# Reading a nanobody's interface with a Cdc37 domain, swap by swap

The target is the Hsp90-binding domain-containing protein Cdc37 from the rotifer *Rotaria socialis*. Cdc37 is known as a co-chaperone that helps deliver protein kinases to Hsp90. The binder is a nanobody, a single antibody domain that reaches its target mainly through three loops, CDR1 to CDR3.

Target sequence: MVGMIVLRVVQQNQLNLEKYGKCLDFDKSQQILEENIVLVCQEAYDYLVRWSINIAMDDDFVGMARVSNQALVIEFILKLIKNKKDGTIECTKAFFRRILTDGRYREDFRSEHHMLEQHINKRAQQQNGTVEAEDEKD

Starting nanobody: QVQLVESGGGLVQPGGRLRLSCAASGFEDFFYSMQWYRQSPGTERELVAAIRPFSDRTDYGDSVKGRFTISRDNAKTTVYLEMNSLKPEDTATYYCSATDDGEEYWGRGTQVTVSS

A model of the two together, with the target as the first chain:
Amino acid sequence: MVGMIVLRVVQQNQLNLEKYGKCLDFDKSQQILEENIVLVCQEAYDYLVRWSINIAMDDDFVGMARVSNQALVIEFILKLIKNKKDGTIECTKAFFRRILTDGRYREDFRSEHHMLEQHINKRAQQQNGTVEAEDEKD
Amino acid sequence: QVQLVESGGGLVQPGGRLRLSCAASGFEDFFYSMQWYRQSPGTERELVAAIRPFSDRTDYGDSVKGRFTISRDNAKTTVYLEMNSLKPEDTATYYCSATDDGEEYWGRGTQVTVSS
């Protein structure tokens, strides 16, 4: 038994997290997160970033952009929670209200997403490059 | 309603240090951008430093890079400008500014004077 069971969000919510990660629009993204608020956590963010790296390793940059966007949404909400001390639901609603209504907020988000994509691509290339270097040793 | 109040200005010798504060009230849950501007008599206001609300990325005017640092506290109610290696050219009225939902808000300013 996992002692005093430490529930793992990904393990217990993987289907909903993957549905969220593939989501294409903010309205559906908001609905999924509000119905599954446990997904607004660091573990879910980490899962989506790792998934994005794996997608990029297969040269699927459109899929990587989609999943990394969803990871960044969670990160922005977590930052609101940390700074405002409001509940998770309230911070989730606040994020989506601003992203839908304020272009400066969208610009900050978009700029951060571009940099996250560059980081993910570097990580994917390094992992692919490491595999190539090991194969060429002999 | 949003109000911005600057403090921390004063007279300081060249090479000195000063910390400005901008106390904010009436903001909702976000600061989209918070900025420091400065203005000397006979000149237009110039951007000194800016901080983005979520990324925390900062931007600086060329004349203050490396000497000034903008920051905010965890409660997001106060923004600071740490000014180091002050020069006579830094003498100005310093203003805190924010834009929220298309409305611009300005403080009344605090005077910084750098002289021997």
């Amino acid at each position: 038994m996992v002692g005093m069971i430490v529930l793992r969000v990904v393990q217990q919510n993987q289907l909903n997290l993957e549905k969220y990660g593939k989501c294409l629009d903010f309205d559906k993204s908001q609905q999924i997160l509000e119905e599954n608020i446990v997904l607004v956590c660091q573990e879910a963010y980490d899962y989506l970033v790792r998934w994005s790296i794996n997608i990029a390793m297969d040269d699927d940059f459109v899929g990587m952009a989609r999943v990394s966007n969803q990871a960044l949404v969670i990160e922005f909400i977590l930052k609101l929670i940390k700074n405002k001390k409001d509940g998770t639901i309230e911070c989730t609603k606040a994020f989506f209200r601003r992203i839908l209504t304020d272009g400066r907020y969208r610009e900050d988000f978009r700029s951060e997403h571009h940099m996250l994509e560059q980081h993910i691509n570097k990580r994917a290339q390094q992992q692919n490059g490491t595999v190539e270097a090991e194969d060429e040793k002999d | 309603q949003v109000q911005l109040v600057e403090s921390g200005g004063g007279l300081v010798q060249p090479g000195g240090r000063l910390r400005l504060s901008c106390a904010a009230s009436g903001f909702e849950d976000f600061f989209y951008s918070m900025q420091w501007y400065r203005q000397s008599p006979g000149t237009e206001r110039e951007l000194v430093a800016a901080i983005r609300p979520f990324s925390d990325r900062t931007d600086y005017g060329d004349s203050v890079k490396g000497r000034f640092t903008i920051s905010r506290d965890n409660a997001k109610t106060t923004v600071y400008l740490e000014m180091n290696s002050l020069k006579p050219e830094d003498t100005a009225t310093y203003y805190c500014s924010a834009t929220d939902d298309g409305e611009e808000y300005w403080g009344r300013g605090t005077q910084v004077t750098v002289s021997s």

Numbering runs sequentially along each chain. The structures and the binding outcomes here are all computed, not measured, so experiments could disagree with them.

The target site is mostly helical. Greasy side chains (L72, F76, L80, A94, F95, Y105, F109) sit among basic ones (K79, R97, R98, R104) and acidic ones (E75, D108, E112), with K84 and D102 on loops. For the starting nanobody, the model settles on no reliable placement. Each trial below changes the working design, the best version so far.

## Trial 1: F54L

Position 54 is in CDR2. What F54 touches can't be said, because the starting placement is unreliable. The swap trades an aromatic ring for a smaller, branched aliphatic side chain.

The new version is a better predicted binder and becomes the working design. L54 now nestles against the target's F76, F95, Y105, D108 and F109, while its backbone hydrogen-bonds to K79 and D108. A compact greasy side chain probably suits this largely aromatic surface.

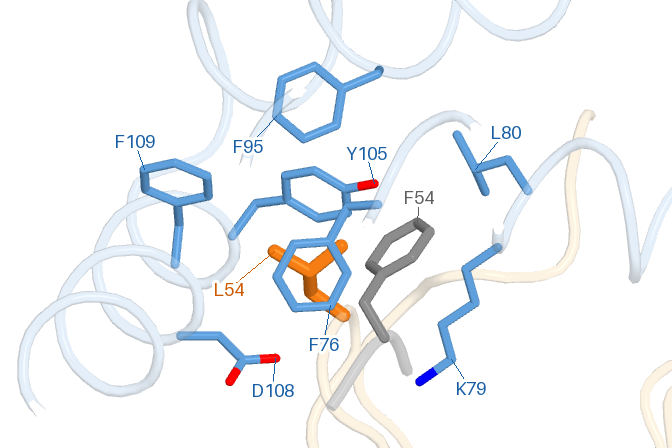
Close-up of F54L, with the old side chain in gray, the new one in orange, and the target's F76, K79, L80, F95, Y105, D108 and F109 in blue. These views use one predicted model apiece and draw its polar contacts as dashes; only those that persist from model to model count as bonds in the text.

## Trial 2: D56P

D56, also in CDR2, lies near the target's K79 but makes only slight contact with it. The swap replaces an acid with a rigid, uncharged proline.

Predicted affinity decreases sharply, and L54 stays in a working design that keeps D56. The model loses its reliable placement, so no new contacts can be read. Proline removes a negative charge near a lysine and also stiffens the loop; either could matter.

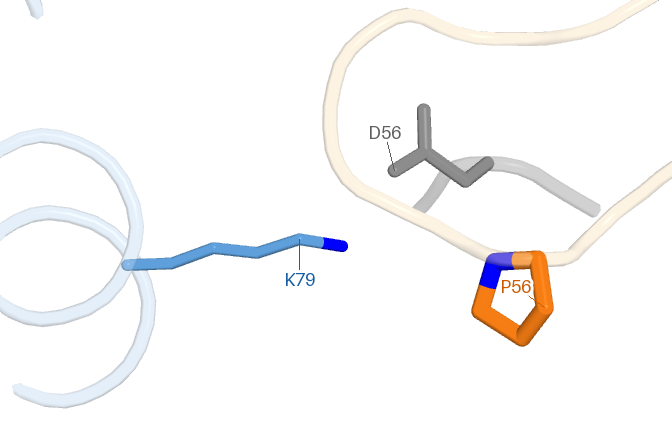
Close-up of D56P, laid onto the earlier design's pose, with the target's K79.

## Trial 3: L54V

This swap returns to position 54, where L54 rests on F76, F95, Y105, D108 and F109. Valine is also greasy, but shorter.

The two versions rank about the same, so the working design keeps leucine. V54 still touches the target's F76 and Y105, adds K79, and keeps its backbone bond to D108 but not the one to K79. Elsewhere, the binder's S33 and Q35 now pack against the target's R104, and Y37 hydrogen-bonds to it. In exchange, D29 loses a salt bridge with R97, and the backbone of S55 loses its bond to K79. These gains and losses may roughly cancel.

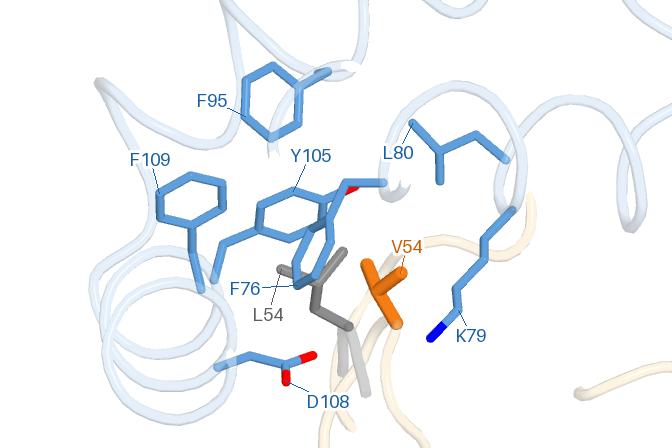
Close-up of L54V, with the target's F76, K79, L80, F95, Y105, D108 and F109.

## Trial 4: R52N, L54I and D100Q

Three swaps arrive together. In CDR2, R52 packs against the target's D108, and L54 fills its greasy site. In CDR3, D100 forms a salt bridge with R98, although it also sits near the like-charged D102.

The triple variant ranks far worse and is set aside. With no dependable placement, its contacts are unknown. Two of the swaps remove charges that face opposite charges on the target, a plausible cost, but the trial can't separate them from L54I.

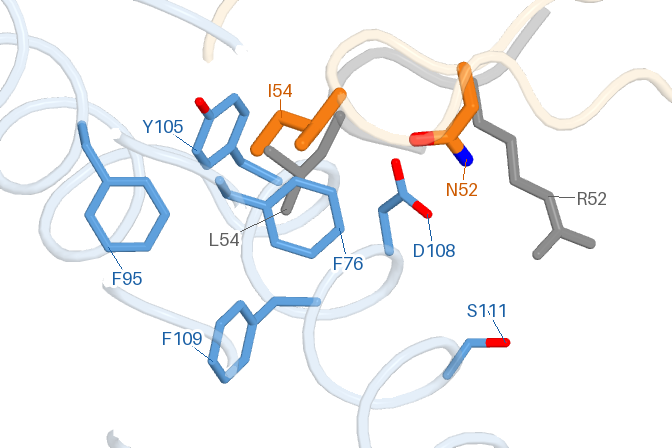
Close-up of L54I and R52N, laid onto the earlier design's pose, with the target's F76, F95, Y105, D108, F109 and S111.

## Trial 5: D29F

D29, in CDR1, forms salt bridges with the target's R97 and R98. Phenylalanine offers a large aromatic ring and no charge.

On its own, this swap makes a far poorer predicted binder, and D29 stays. The model again finds no trustworthy placement. In this context, losing an acid that faces two arginines is a likely part of the cost.

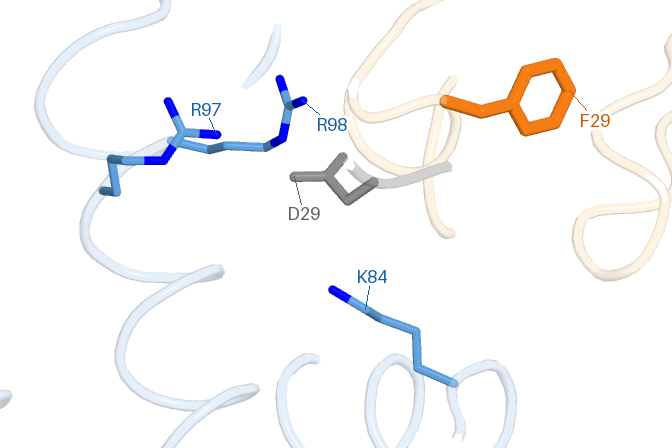
Close-up of D29F, laid onto the earlier design's pose, with the target's K84, R97 and R98.

## Trial 6: G102S

G102, in CDR3, has no lasting contact with the target. Serine adds a small polar side chain.

The variant ranks better, and S102 joins the working design. Yet S102 makes no lasting contact either; the changes appear around it. R52 gains a hydrogen bond to the target's S111, while D101 packs against D102 and its side chain bonds to the backbone of G103. Lost are the salt bridges from E28 and D101 to R97, and the packing of T99 on R104. These contacts don't clearly explain the gain.

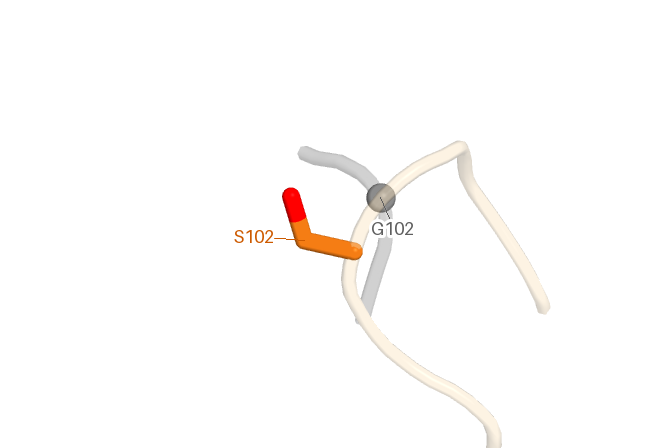
Close-up of G102S, with no target residue close enough to be drawn.

## Trial 7: F30D, S55R and T99S

F30, in CDR1, has no steady partner on the target. S55, in CDR2, bonds through its backbone to K79 and D108, bonds through its side chain to D108, and packs on E112. T99, in CDR3, hydrogen-bonds to R104.

Together, the swaps bring a large drop in predicted affinity, so all three are dropped. No reliable placement remains to show what the new residues do. The contacts can't say which swap is responsible, or whether the combination is.

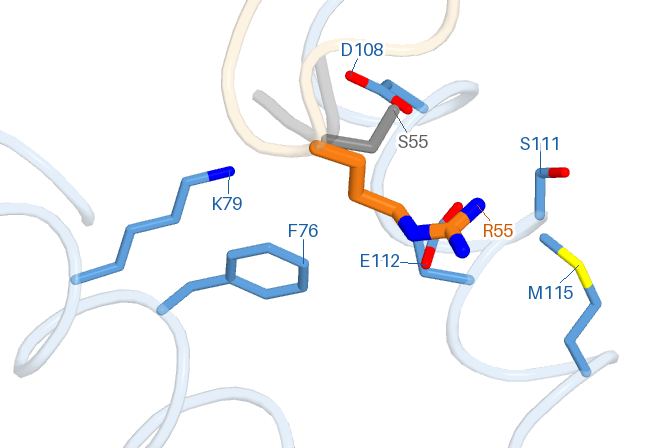
Close-up of S55R, laid onto the earlier design's pose, with the target's F76, K79, D108, S111, E112 and M115.

## Trial 8: D29F, F30D and S55R

F30D and S55R return, now with D29F and with T99 left alone. The old residues play the parts already described: D29 pairs with R97 and R98, F30 has no steady partner, and S55 bonds to K79 and D108.

This trio is a better predicted binder, and all three swaps enter the working design. F29 makes no lasting contact, but D30 packs against the target's L80 and K84. R55 forms salt bridges with E75 and E112 and also lies against F76. Nearby, E28 now pairs with R97 and R98, and F31 reaches F95; R52 loses S111, and P53 loses D108. A likely reason is that R55 brings positive charge to an acidic patch while E28 takes over the pairing D29 gave up. The credit still belongs to the trio.

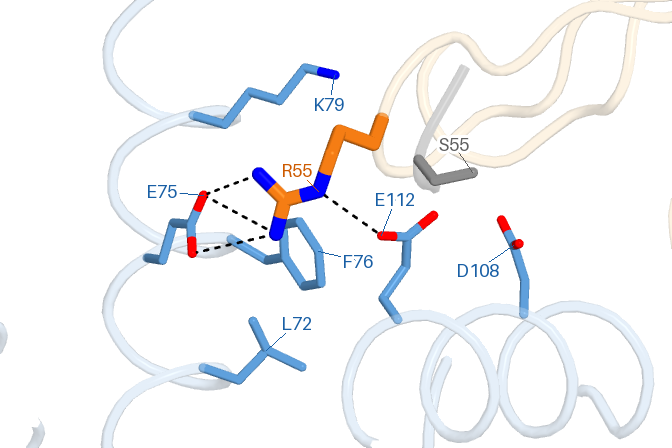
Close-up of S55R, with the target's L72, E75, F76, K79, D108 and E112.

## Trial 9: F31V, R57G and D101P

F31, in CDR1, packs among L80, A94, F95, R98 and Y105. R57, in CDR2, forms a salt bridge with E112 and leans on M115. D101, in CDR3, packs on D102 and R104, bonds through its backbone to D102, and bonds through its side chain to the backbone of G103, despite the like charge of D102.

The combination ranks far worse, and the working design is unchanged. The placement is lost, so the new contacts are unknown. All three swaps remove side chains that were engaged with the target, and the blame can't be divided.

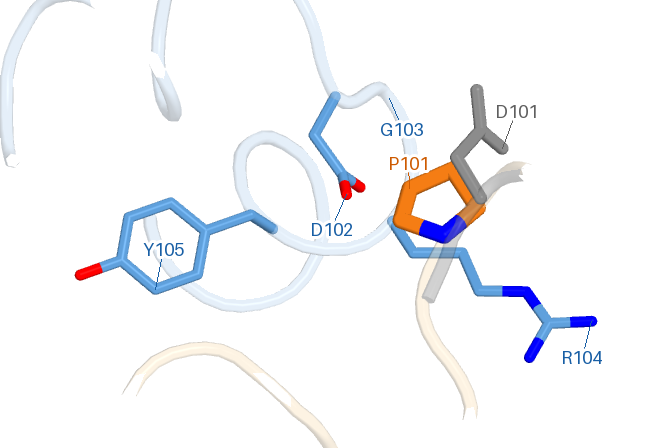
Close-up of D101P, laid onto the earlier design's pose, with the target's D102, G103, R104 and Y105.

## Trial 10: Y32Q

Y32, in CDR1, only grazes the target's R98. Glutamine is polar, uncharged and not aromatic.

Predicted affinity decreases, and Y32 is kept. Q32 does gain a hydrogen bond to R98, P53 packs on D108, and D101 packs on G103. But D100 loses its salt bridge with R98, and D101 loses both its backbone bond to D102 and its packing there. Trading a charged pair for a neutral hydrogen bond may be a poor bargain.

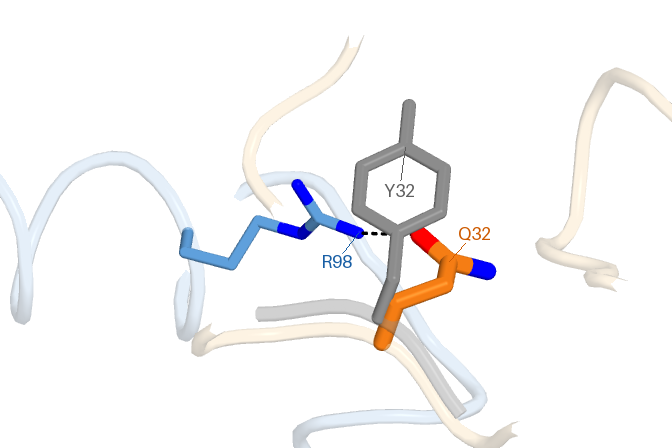
Close-up of Y32Q, with the target's R98.

## Trial 11: R52F, R55L and T99L

R52 packs on D108, R55 pairs with E75 and E112, and T99 lightly brushes R104. All three become greasy.

The result is a poorer predicted binder, and none of the swaps is kept. F52 still packs on D108, L99 still only brushes R104, and L55 still covers E75, F76 and E112, but without salt bridges. L54 shifts toward K79 and L80 and away from Y105, while P53 gains D108. D30 loses L80, and F31 loses F95. The missing charge pairs at position 55 are a likely contributor, though not an isolated one.

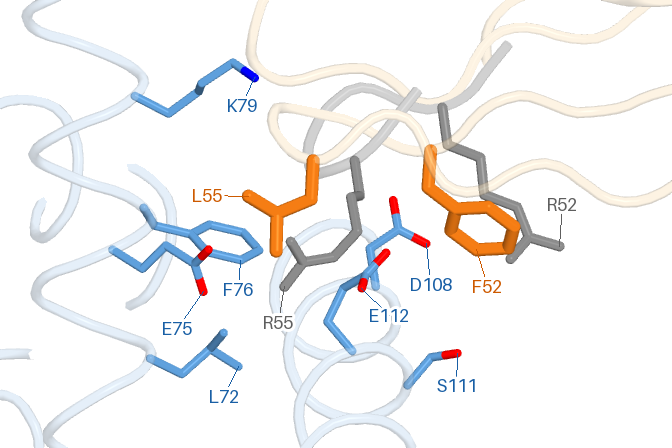
Close-up of R55L and R52F, with the target's L72, E75, F76, K79, D108, S111 and E112.

## Trial 12: F31Y

F31 sits among L80, A94, F95, R98 and Y105. Tyrosine keeps the ring and adds a hydroxyl.

This single swap ranks far worse, so F31 remains. The model offers no dependable placement. The added polar group may be unwelcome in such greasy surroundings.

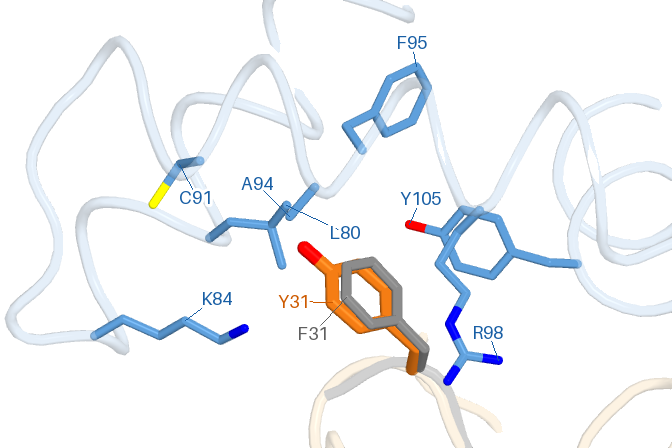
Close-up of F31Y, laid onto the earlier design's pose, with the target's L80, K84, C91, A94, F95, R98 and Y105.

## Trial 13: L54E

L54 now packs on F76, Y105, D108 and F109, with its backbone bonded to K79 and D108. Glutamate brings a negative charge.

Predicted affinity falls steeply, and leucine stays. No new contacts can be read. A charged side chain fits poorly with the aromatic neighbors, and D108 would probably repel it.

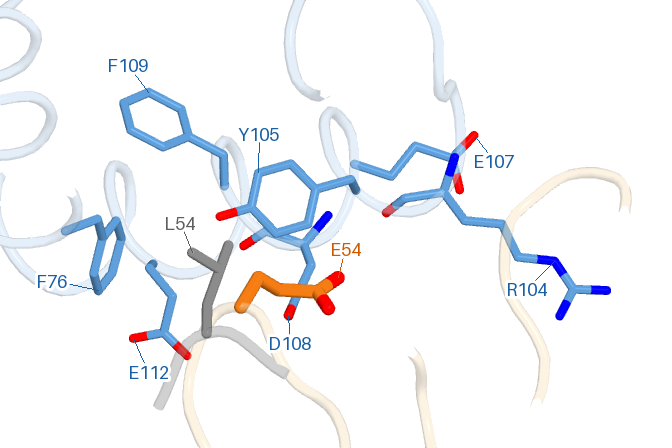
Close-up of L54E, laid onto the earlier design's pose, with the target's F76, R104, Y105, E107, D108, F109 and E112.

## Trial 14: L54N

The same leucine is replaced by asparagine, which is polar but uncharged.

Again the variant is a far poorer predicted binder, and L54 is retained. The placement is lost here too. Because asparagine carries no charge, polarity alone may be enough to spoil this greasy spot.

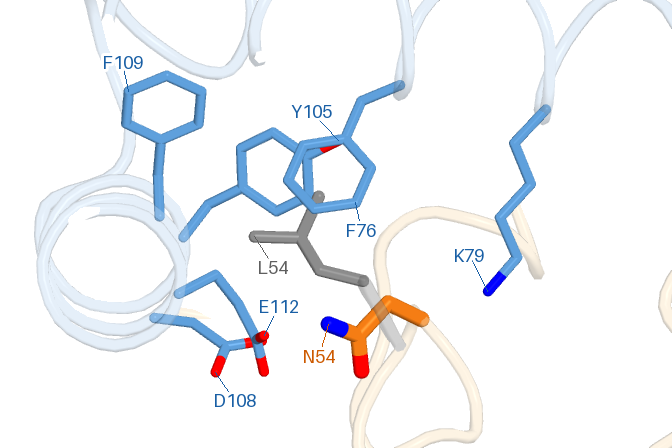
Close-up of L54N, laid onto the earlier design's pose, with the target's F76, K79, Y105, D108, F109 and E112.

## Trial 15: F31W

F31 keeps its neighbors L80, A94, F95, R98 and Y105. Tryptophan is aromatic too, but bulkier.

It ranks far worse, and phenylalanine is kept. With no reliable placement to inspect, size is the simplest suspect: the larger ring may not fit.

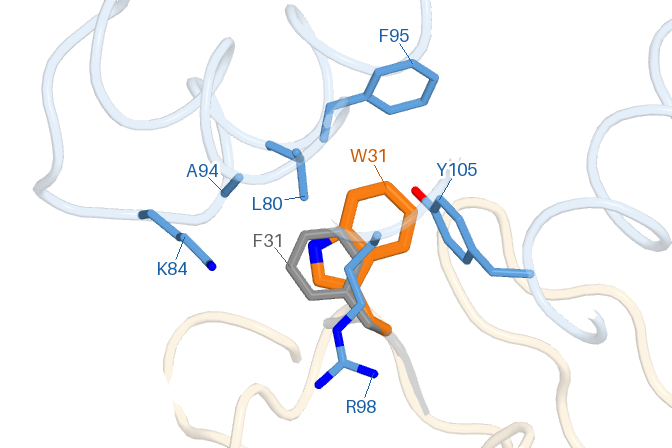
Close-up of F31W, laid onto the earlier design's pose, with the target's L80, K84, A94, F95, R98 and Y105.

## The overall best

The best design is the one formed in trial 8. It carries D29F, F30D, F54L, S55R and G102S, and it ranks far better than the start. Its modelled interface earns moderate confidence, not certainty.

Final nanobody: QVQLVESGGGLVQPGGRLRLSCAASGFEFDFYSMQWYRQSPGTERELVAAIRPLRDRTDYGDSVKGRFTISRDNAKTTVYLEMNSLKPEDTATYYCSATDDSEEYWGRGTQVTVSS

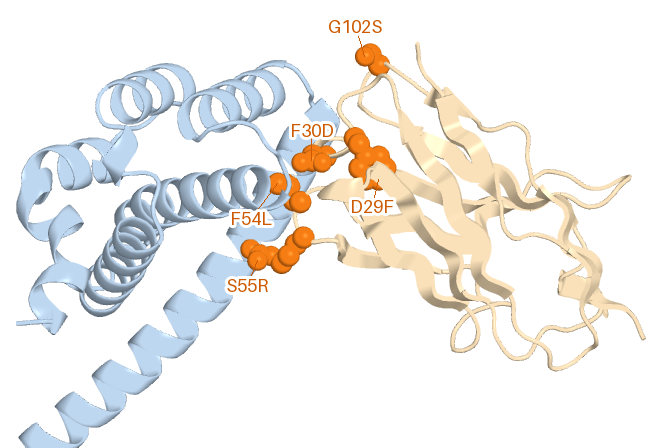
The whole final complex, with the target in pale blue, the binder in pale orange, and the side chains that differ from the start as orange spheres.

## What this target wants from a binder

The predictions favor two greasy anchors. At position 54, a medium-sized aliphatic side chain works best: leucine and valine rank alike, while glutamate and asparagine do far worse. Isoleucine was tried only alongside other swaps, so it remains open. At position 31, phenylalanine is favored over both tyrosine and tryptophan; valine there was tested only in a losing combination.

Around these anchors, charge should complement the target. Arginines at 55 and 57 face its acidic E75 and E112, while acids at 28, 56 and 100 face its basic K79, R97 and R98. Support for R55, R57 and D100 comes from combined swaps, and E28 was never changed. D101 seems useful through its bonds to D102 and G103, but it too was tested only in company.

Some positions depend on context. D29F is harmful alone yet part of a winning trio, and serine at 102 helps for reasons the contacts don't reveal. Y32 is worth keeping, though it touches little.

What the predictions advise against is polar or charged groups at 54, extra bulk or a hydroxyl at 31, and proline at 56.